The target is the SH2 domain of the transcription elongation factor SPT6 from Saccharomyces cerevisiae.

Target sequence: PYYFPFNGRQAEDYLRSKERGEFVIRQSSRGDDHLVITWKLDKDLFQHIDIQELEKENPLALGKVLIVDNQKYNDLDQIIVEYLQNKVRLLNEMTSSE

Starting nanobody, numbered sequentially rather than by an antibody scheme: QVQLVESGGGLVQAGGSLRLSCAASGSTSTFSNMGWYRQAPGKQRDFLAVIRIDGRTRYADSVKGRFTISRDNAKNTAYLQMNSLKVEDTAVYYCAALGVTNIPEFYWGQGTQVTVSS

Backbone model:
């Protein structure tokens, strides 16, 4: 549902008009067992987060185990809720002025 | 590599003051933002204060007027002056820092206990 046929530059261009914390999921240039979350941190500032897929049934299936920052996750929704949204919240707390 | 080390915690009577320090080591880089959080037993970690490299600050409403954050950029150190302490301020206090590189990384200390007795 969040998959886009973008490379890194295309993902950044798409996200330029979006708000902080918005993201896309795309195929990695590292291979069939890697995905990337590209997300917007601030105006013209983006981060690309590697997702390593394990226990794939075939090259086109999503892996049953996903690895981000040496932590295991069961699906993409768990990564979005537990990893990315937490990162966005902390960034907002630490970078808000006034 | 980068380590944040908190100090200055301890036991203090209600109405008293404590000053916490957070020293960063292992890197010559200056952090863009440094801040303080706290966590009481059974509660979520709460934001308290943040200070930017240019000296601008922001405080949680619960501590505004009682706590003051400051930093010494030359020492890569942040401070939290806590006045008029209350029993409900009892918690583990954590230092946080945000790097200045083009990829923002969050760094956390191990925490220092503050206990306020009535």
């Amino acid at each position: 549902p969040y998959y886009f046929p973008f490379n890194g530059r295309q993902a950044e261009d798409y996200l330029r008009s979006k708000e902080r914390g918005e993201f896309v999921i795309r195929q990695s240039s590292r291979g069939d067992d890697h995905l990337v979350i590209t997300w917007k941190l601030d105006k013209d500032l983006f981060q690309h987060i590697d997702i390593q897929e394990l226990e794939k049934e075939n090259p086109l299936a999503l892996g049953k185990v996903l690895i981000v920052d040496n932590q295991k996750y069961n699906d993409l929704d768990q990564i979005i809720v537990e990893y990315l949204q937490n990162k966005v919240r902390l960034l907002n707390e630490m970078t808000s002025s006034e | 590599q980068v380590q944040l080390v908190e100090s200055g915690g301890g036991l203090v009577q209600a109405g008293g003051s404590l000053r916490l320090s957070c020293a960063a080591s292992g890197s010559t880089s200056t952090f863009s933002n440094m801040g303080w959080y706290r966590q009481a037993p059974g509660k979520q970690r709460d934001f308290l204060a943040v200070i930017r490299i240019d000296g601008r600050t922001r405080y949680a409403d619960s501590v505004k007027g009682r706590f003051t954050i400051s930093r010494d950029n030359a020492k890569n150190t942040a401070y939290l002056q806590m006045n008029s302490l209350k029993v409900e301020d009892t918690a583990v206090y954590y230092c946080a820092a945000l790097g200045v590189t083009n990829i923002p990384e969050f760094y956390w200390g191990q925490g220092t206990q503050v206990t306020v007795s009535s």

All structures and binding effects described here are computed, not measured.

Should the binder carry valine in place of Leu98 and isoleucine in place of Asn102, its predicted affinity holds steady. These CDR3 side chains go from grazing the target to resting against its Met94 and Leu45, respectively, while binder Arg58 stops leaning on target Ser96. The starting design remains the current lead.

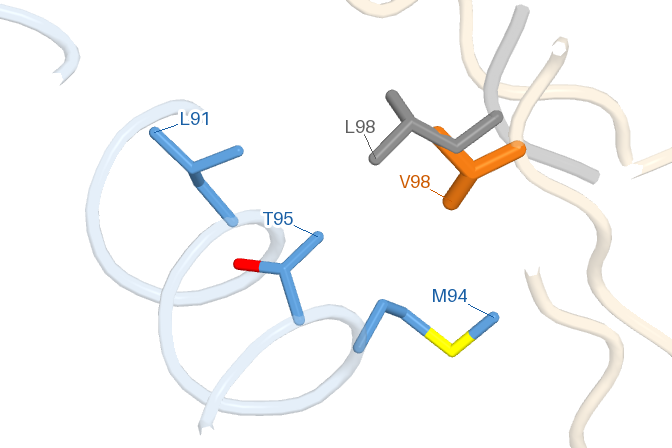
Valine in place of Leu98 near target Leu91, Met94 and Thr95, with the old side chain gray, the new one orange and target residues blue. In every panel, a dashed line is a polar contact in that particular model; the text counts only contacts that most of the models share.

What valine in place of Ala96 and leucine in place of Glu105 produce is tighter predicted binding. Val96 keeps alanine's contact with target Met94. Whereas glutamate only brushed target Gln47, Leu105 lies against the target's Trp39, Leu41 and Lys87, a largely nonpolar patch that plausibly suits it. Although neighboring contacts loosen, both CDR3 swaps are carried forward.

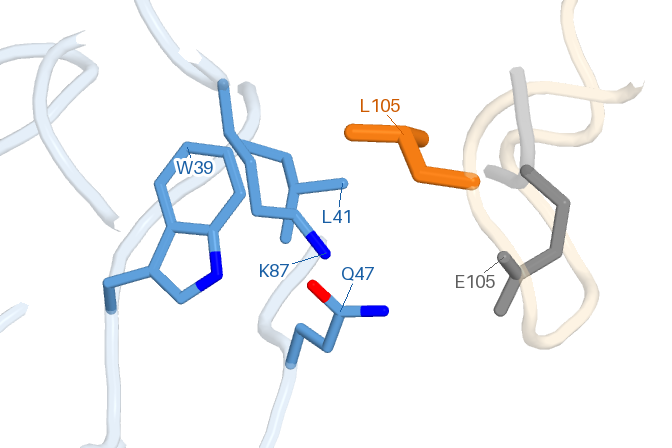
Leucine in place of Glu105, with target Trp39, Leu41, Gln47 and Lys87.

Per the model, methionine in place of Asn33 and leucine in place of Val100 probably leave recognition intact. In CDR1, a hydrogen bond to the backbone of target Met94 gives way to packing against Met94 and Thr95, perhaps an even trade. Either side chain at binder position 100 meets target Leu45. Neither swap is kept.

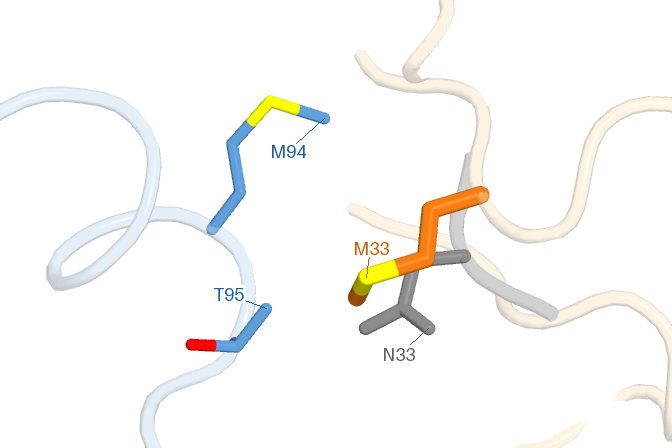
Methionine in place of Asn33, with target Met94 and Thr95.

The forecast for lysine in place of Arg52 and serine in place of Arg58 is a large loss in affinity, with no reliable complex. In CDR2, Arg52 only skims the target, but Arg58 hydrogen-bonds to the backbone of target Glu93 and lies along Ser96 and Glu98. Serine may be too short to do the same. The current lead stands.

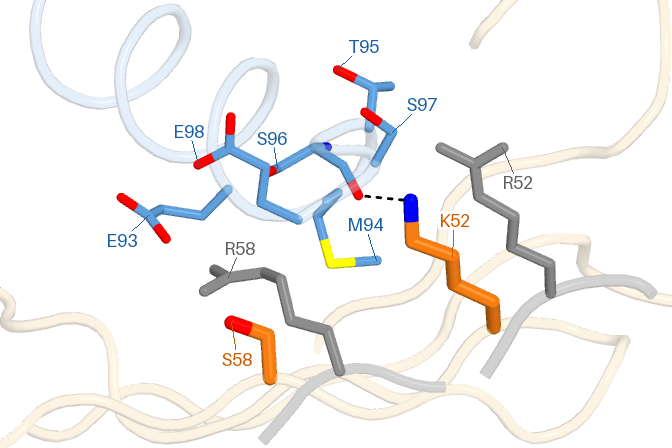
Serine in place of Arg58 and lysine in place of Arg52, with target Glu93 through Glu98.

With glutamine in place of Arg52 and lysine in place of Pro104, the binder's expected affinity stays level. Glutamine skims target Thr95 through Ser97 as arginine did, and binder position 104 makes no lasting contact either way. Both sites appear peripheral, and the swaps are dropped.

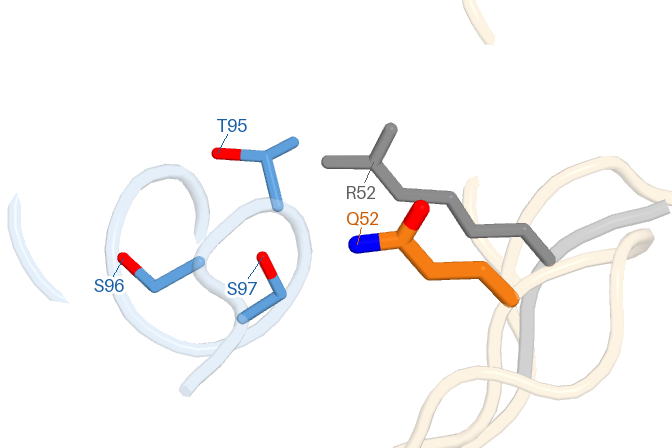
Glutamine in place of Arg52, with target Thr95, Ser96 and Ser97.

Isoleucine in place of both Arg52 and Leu98 produces weaker modelled binding. Ile52 loses touch with the target, and Ile98 meets target Met94 instead of Leu91. Binder Leu105 also parts from target Trp39, and binder Arg58 from target Ser96. Extra contact with Met94 apparently fails to compensate, so the current lead stays.

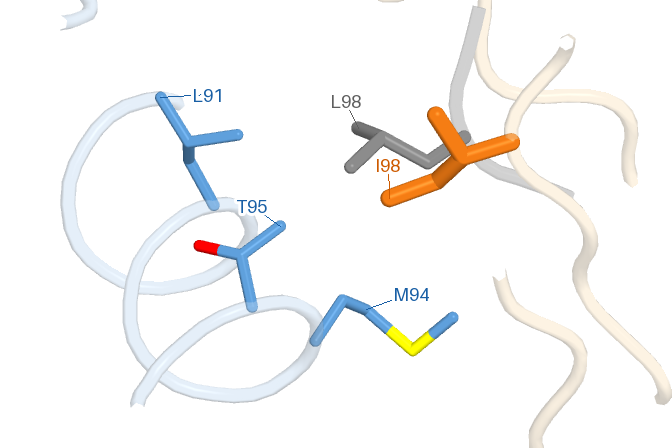
Isoleucine in place of Leu98, with target Leu91, Met94 and Thr95.

Per the model, phenylalanine in place of Leu98 and valine in place of Phe106 probably impair recognition severely, leaving the binder's placement uncertain. Both original residues touch the target helix at Leu91, and Phe106 also covers target Leu90. A ring might crowd position 98, or valine fall short at 106. The pair is discarded.

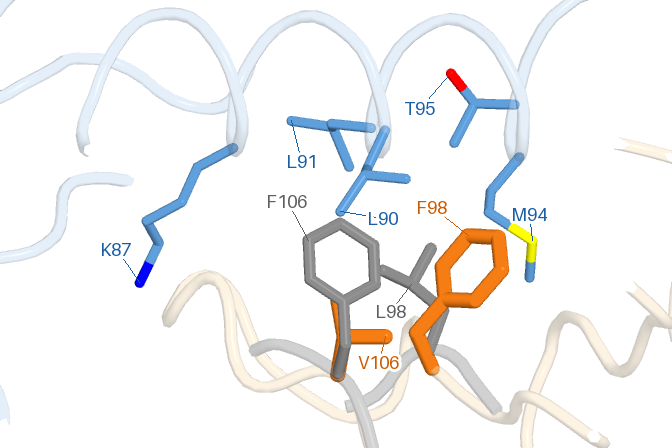
Valine in place of Phe106 and phenylalanine in place of Leu98, overlaid on the earlier pose, with target Lys87, Leu90, Leu91, Met94 and Thr95.

The outlook for glutamate in place of Thr57 and alanine in place of Leu105 is a probable loss in affinity. Alanine gives up leucine's hold on target Trp39, Leu41 and Lys87, seemingly without adequate replacement. Glu57 loses threonine's faint contact with target Glu98, whose like charge may repel it. Neither is retained.

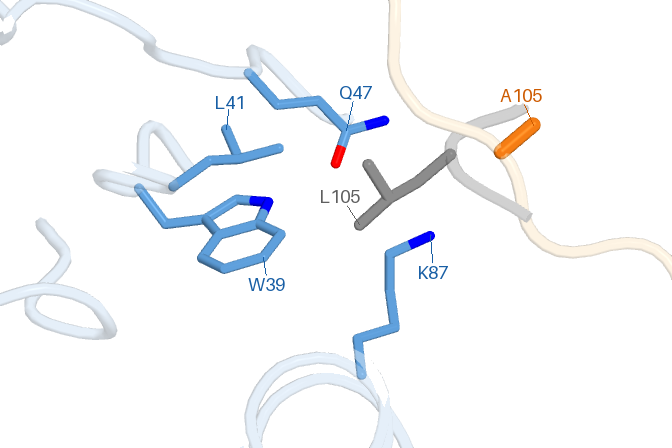
Alanine in place of Leu105, with target Trp39, Leu41, Gln47 and Lys87.

Should the binder carry glycine in place of Leu105 and leucine in place of Phe106, its predicted affinity rises. Glycine also surrenders the nonpolar patch, but Leu106 keeps the contacts with target Leu90 and Leu91, adds Lys87, and hydrogen-bonds through its backbone to target Gln47 and Lys87. Glycine's flexibility may let the loop settle into this arrangement. Binder framework residues Tyr37 and Arg45 gain hydrogen bonds too, and this variant becomes the current lead.

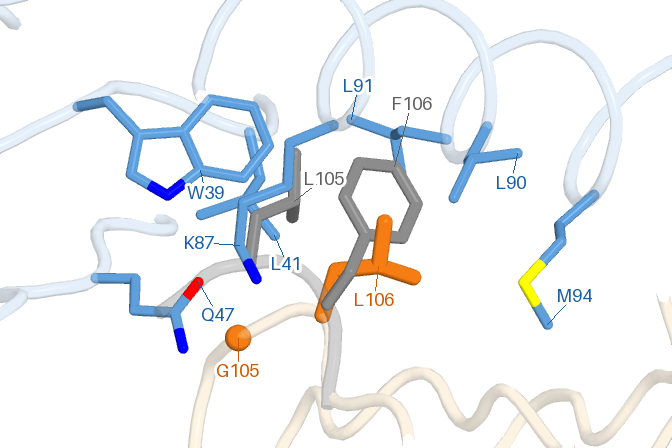
Leucine in place of Phe106 and glycine in place of Leu105, with the old binder overlaid on the new pose, near target Trp39, Leu41, Gln47, Lys87, Leu90 and Leu91.

What leucine in place of Val50 and serine in place of Gly105 produce is much weaker predicted binding, without a trustworthy pose. Val50, in CDR2, sits just beside target Met94, and Gly105 beside target Leu41 and Gln47. Either site may now lack room for a larger residue. Both swaps are rejected.

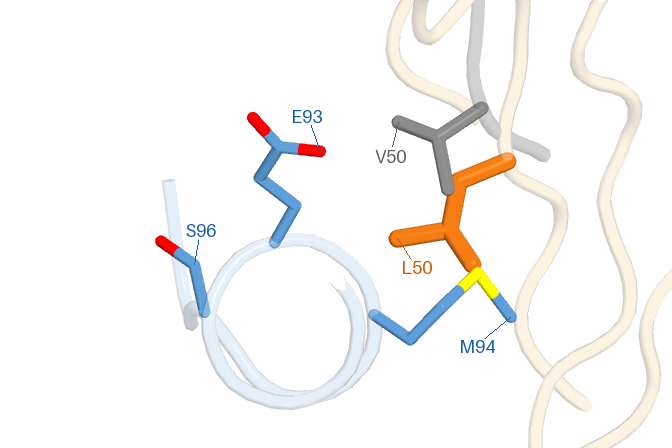
Leucine in place of Val50, with target Glu93, Met94 and Ser96.

According to the model, methionine in place of Asn33 and lysine in place of Arg52 probably enhance recognition. Met33 again trades a hydrogen bond for packing against target Met94 and Thr95, while position 52 stays clear of the target. Binder Tyr37 loses its hydrogen bonds, and binder Arg45 forms a salt bridge with target Glu93 despite nearing the like charge of target Arg89. Met33 brought no gain in its earlier pairing, so context may matter. Both swaps join the current lead.

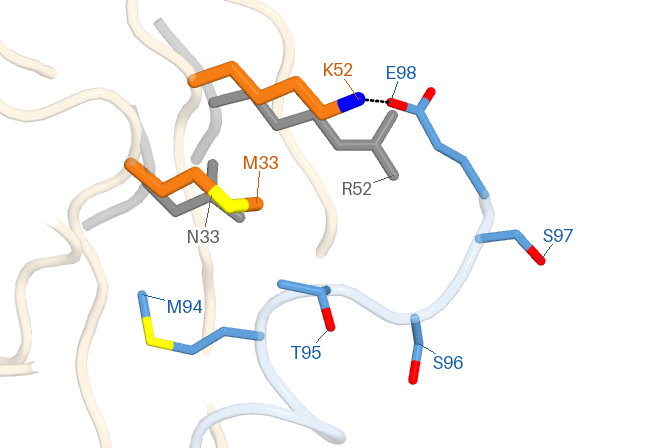
Methionine in place of Asn33 and lysine in place of Arg52, with target Met94 through Glu98.

The reading on arginine in place of Val96 and glutamine in place of Tyr107 is a steep predicted loss in affinity. The binder adopts a different pose, with Arg96 touching target Leu90 but no longer Met94, and Gln107 losing tyrosine's light contact with target Gln47 and Lys87. A long, charged side chain probably fits poorly between those nonpolar helix residues. The current lead is unchanged.

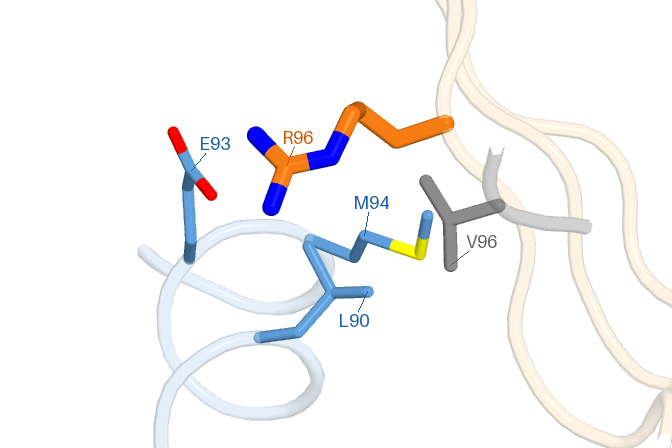
Arginine in place of Val96, with target Leu90, Glu93 and Met94.

Given alanine in place of Val96 and aspartate in place of Pro104, the binder's computed affinity falls sharply. Alanine reaches target Met94 but not Leu90, and aspartate only grazes target Gln47. The pose shifts, breaking the binder's Arg45 salt bridge and separating its Val100 from target Leu45. Lost bulk or altered loop shape could be responsible, and neither swap survives.

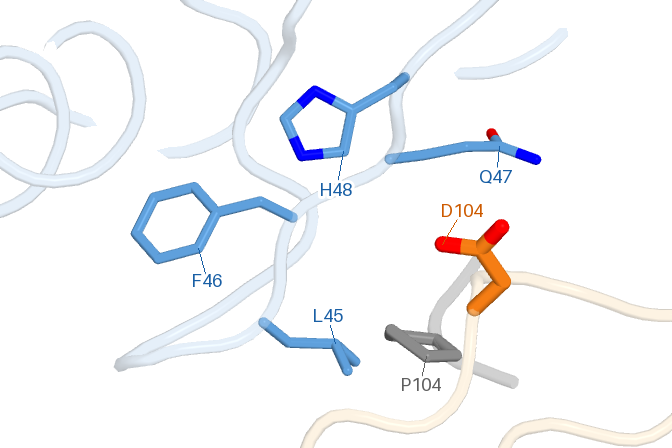
Aspartate in place of Pro104, with target Leu45 through His48.

Valine in place of Arg56 and glutamine in place of Gly105 yield far weaker predicted binding and no dependable complex. Arg56, in CDR2, only brushes target Glu98, though its charge may help. Glutamine might disturb the backbone bonding of neighboring Leu106. The current lead holds.

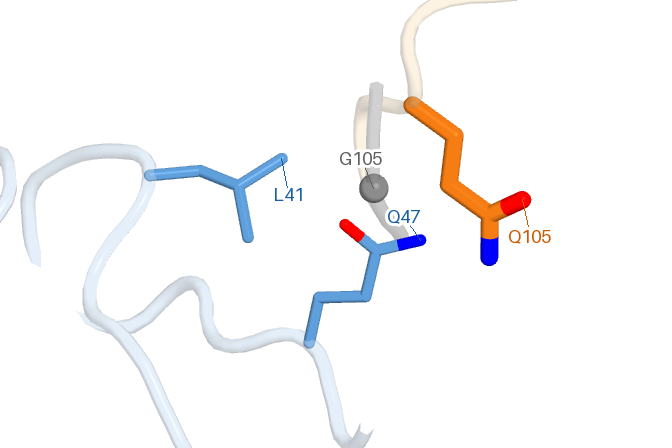
Glutamine in place of Gly105, with target Leu41 and Gln47.

Per the model, phenylalanine in place of both Val50 and Leu106 probably impairs recognition greatly, and no pose is convincing. Phenylalanine served at 106 in earlier leads, so crowding at position 50 near target Met94 is plausible, although the loop may now depend on leucine. The swaps are set aside.

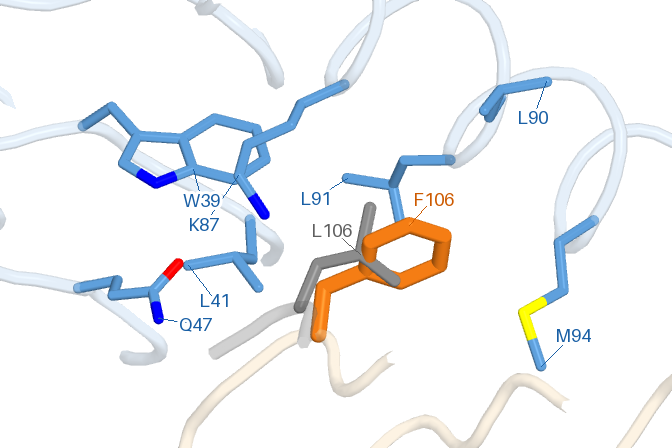
Phenylalanine in place of Leu106, near target Gln47, Lys87, Leu90, Leu91 and Met94.

The forecast for tyrosine in place of Gly105 and isoleucine in place of Leu106 is a major loss in affinity, with the complex left unresolved. Tyrosine's bulk or isoleucine's branching near the backbone could upset the hydrogen bonds to target Gln47 and Lys87. Neither is carried forward.

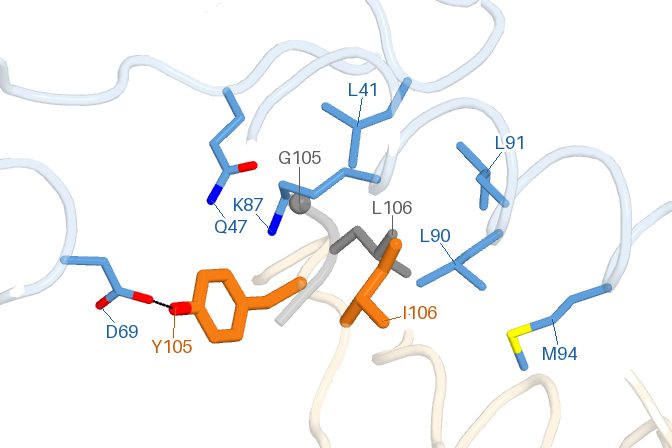
Isoleucine in place of Leu106 and tyrosine in place of Gly105, near target Leu41, Gln47, Lys87, Leu90 and Leu91.

Should the binder carry alanine in place of Gly35 and lysine in place of Arg58, its predicted affinity is little changed. Ala35 gives CDR1 a new contact with target Met94, and lysine preserves the hydrogen bond to the backbone of target Glu93 while bonding to Ser96 instead of Met94. Binder Tyr37 regains hydrogen bonds as the Arg45 salt bridge disappears, perhaps evening the balance. The current lead is retained.

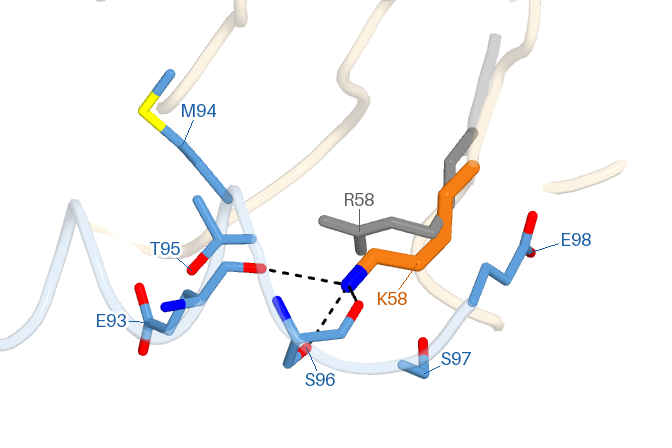
Lysine in place of Arg58, with target Glu93 through Glu98.

The best design overall carries Met33, Lys52, Val96, Gly105 and Leu106, and is predicted to bind far better than the start, with a confidently modelled interface.

Final sequence: QVQLVESGGGLVQAGGSLRLSCAASGSTSTFSMMGWYRQAPGKQRDFLAVIKIDGRTRYADSVKGRFTISRDNAKNTAYLQMNSLKVEDTAVYYCVALGVTNIPGLYWGQGTQVTVSS

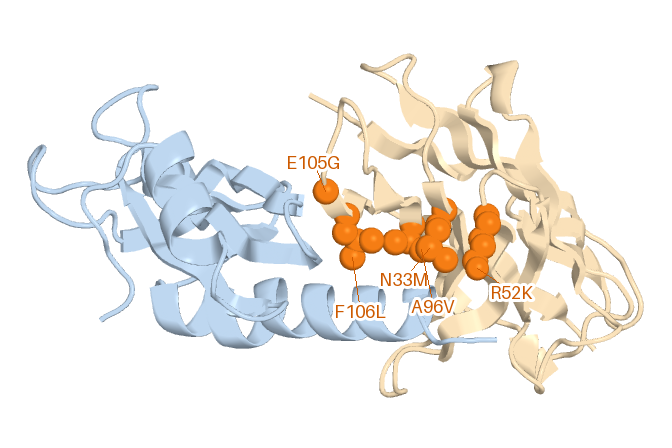
The final complex, with the target pale blue, the binder pale orange and side chains that differ from the start as orange spheres.

The predictions favor a binder that covers the target's helical Leu90, Leu91 and Met94 with nonpolar side chains. Met33, Val96, Leu98 and Leu106 do this, supported by framework Tyr37, Phe47 and Trp108, while binder Val100 meets target Leu45. Glycine at 105 with leucine at 106 is the preferred pairing, with backbone hydrogen bonds from 106 to target Gln47 and Lys87. Around target Glu93, the models favor a long, basic donor at binder position 58, and binder Arg45 can add a salt bridge. Binder position 52 contributes little direct contact.

Since the swaps came in pairs, the warnings are tentative. The predictions argue against enlarging binder Val50, shortening Arg58, placing arginine or alanine at 96, putting valine or isoleucine at 106, and replacing Gly105 once Leu106 is present.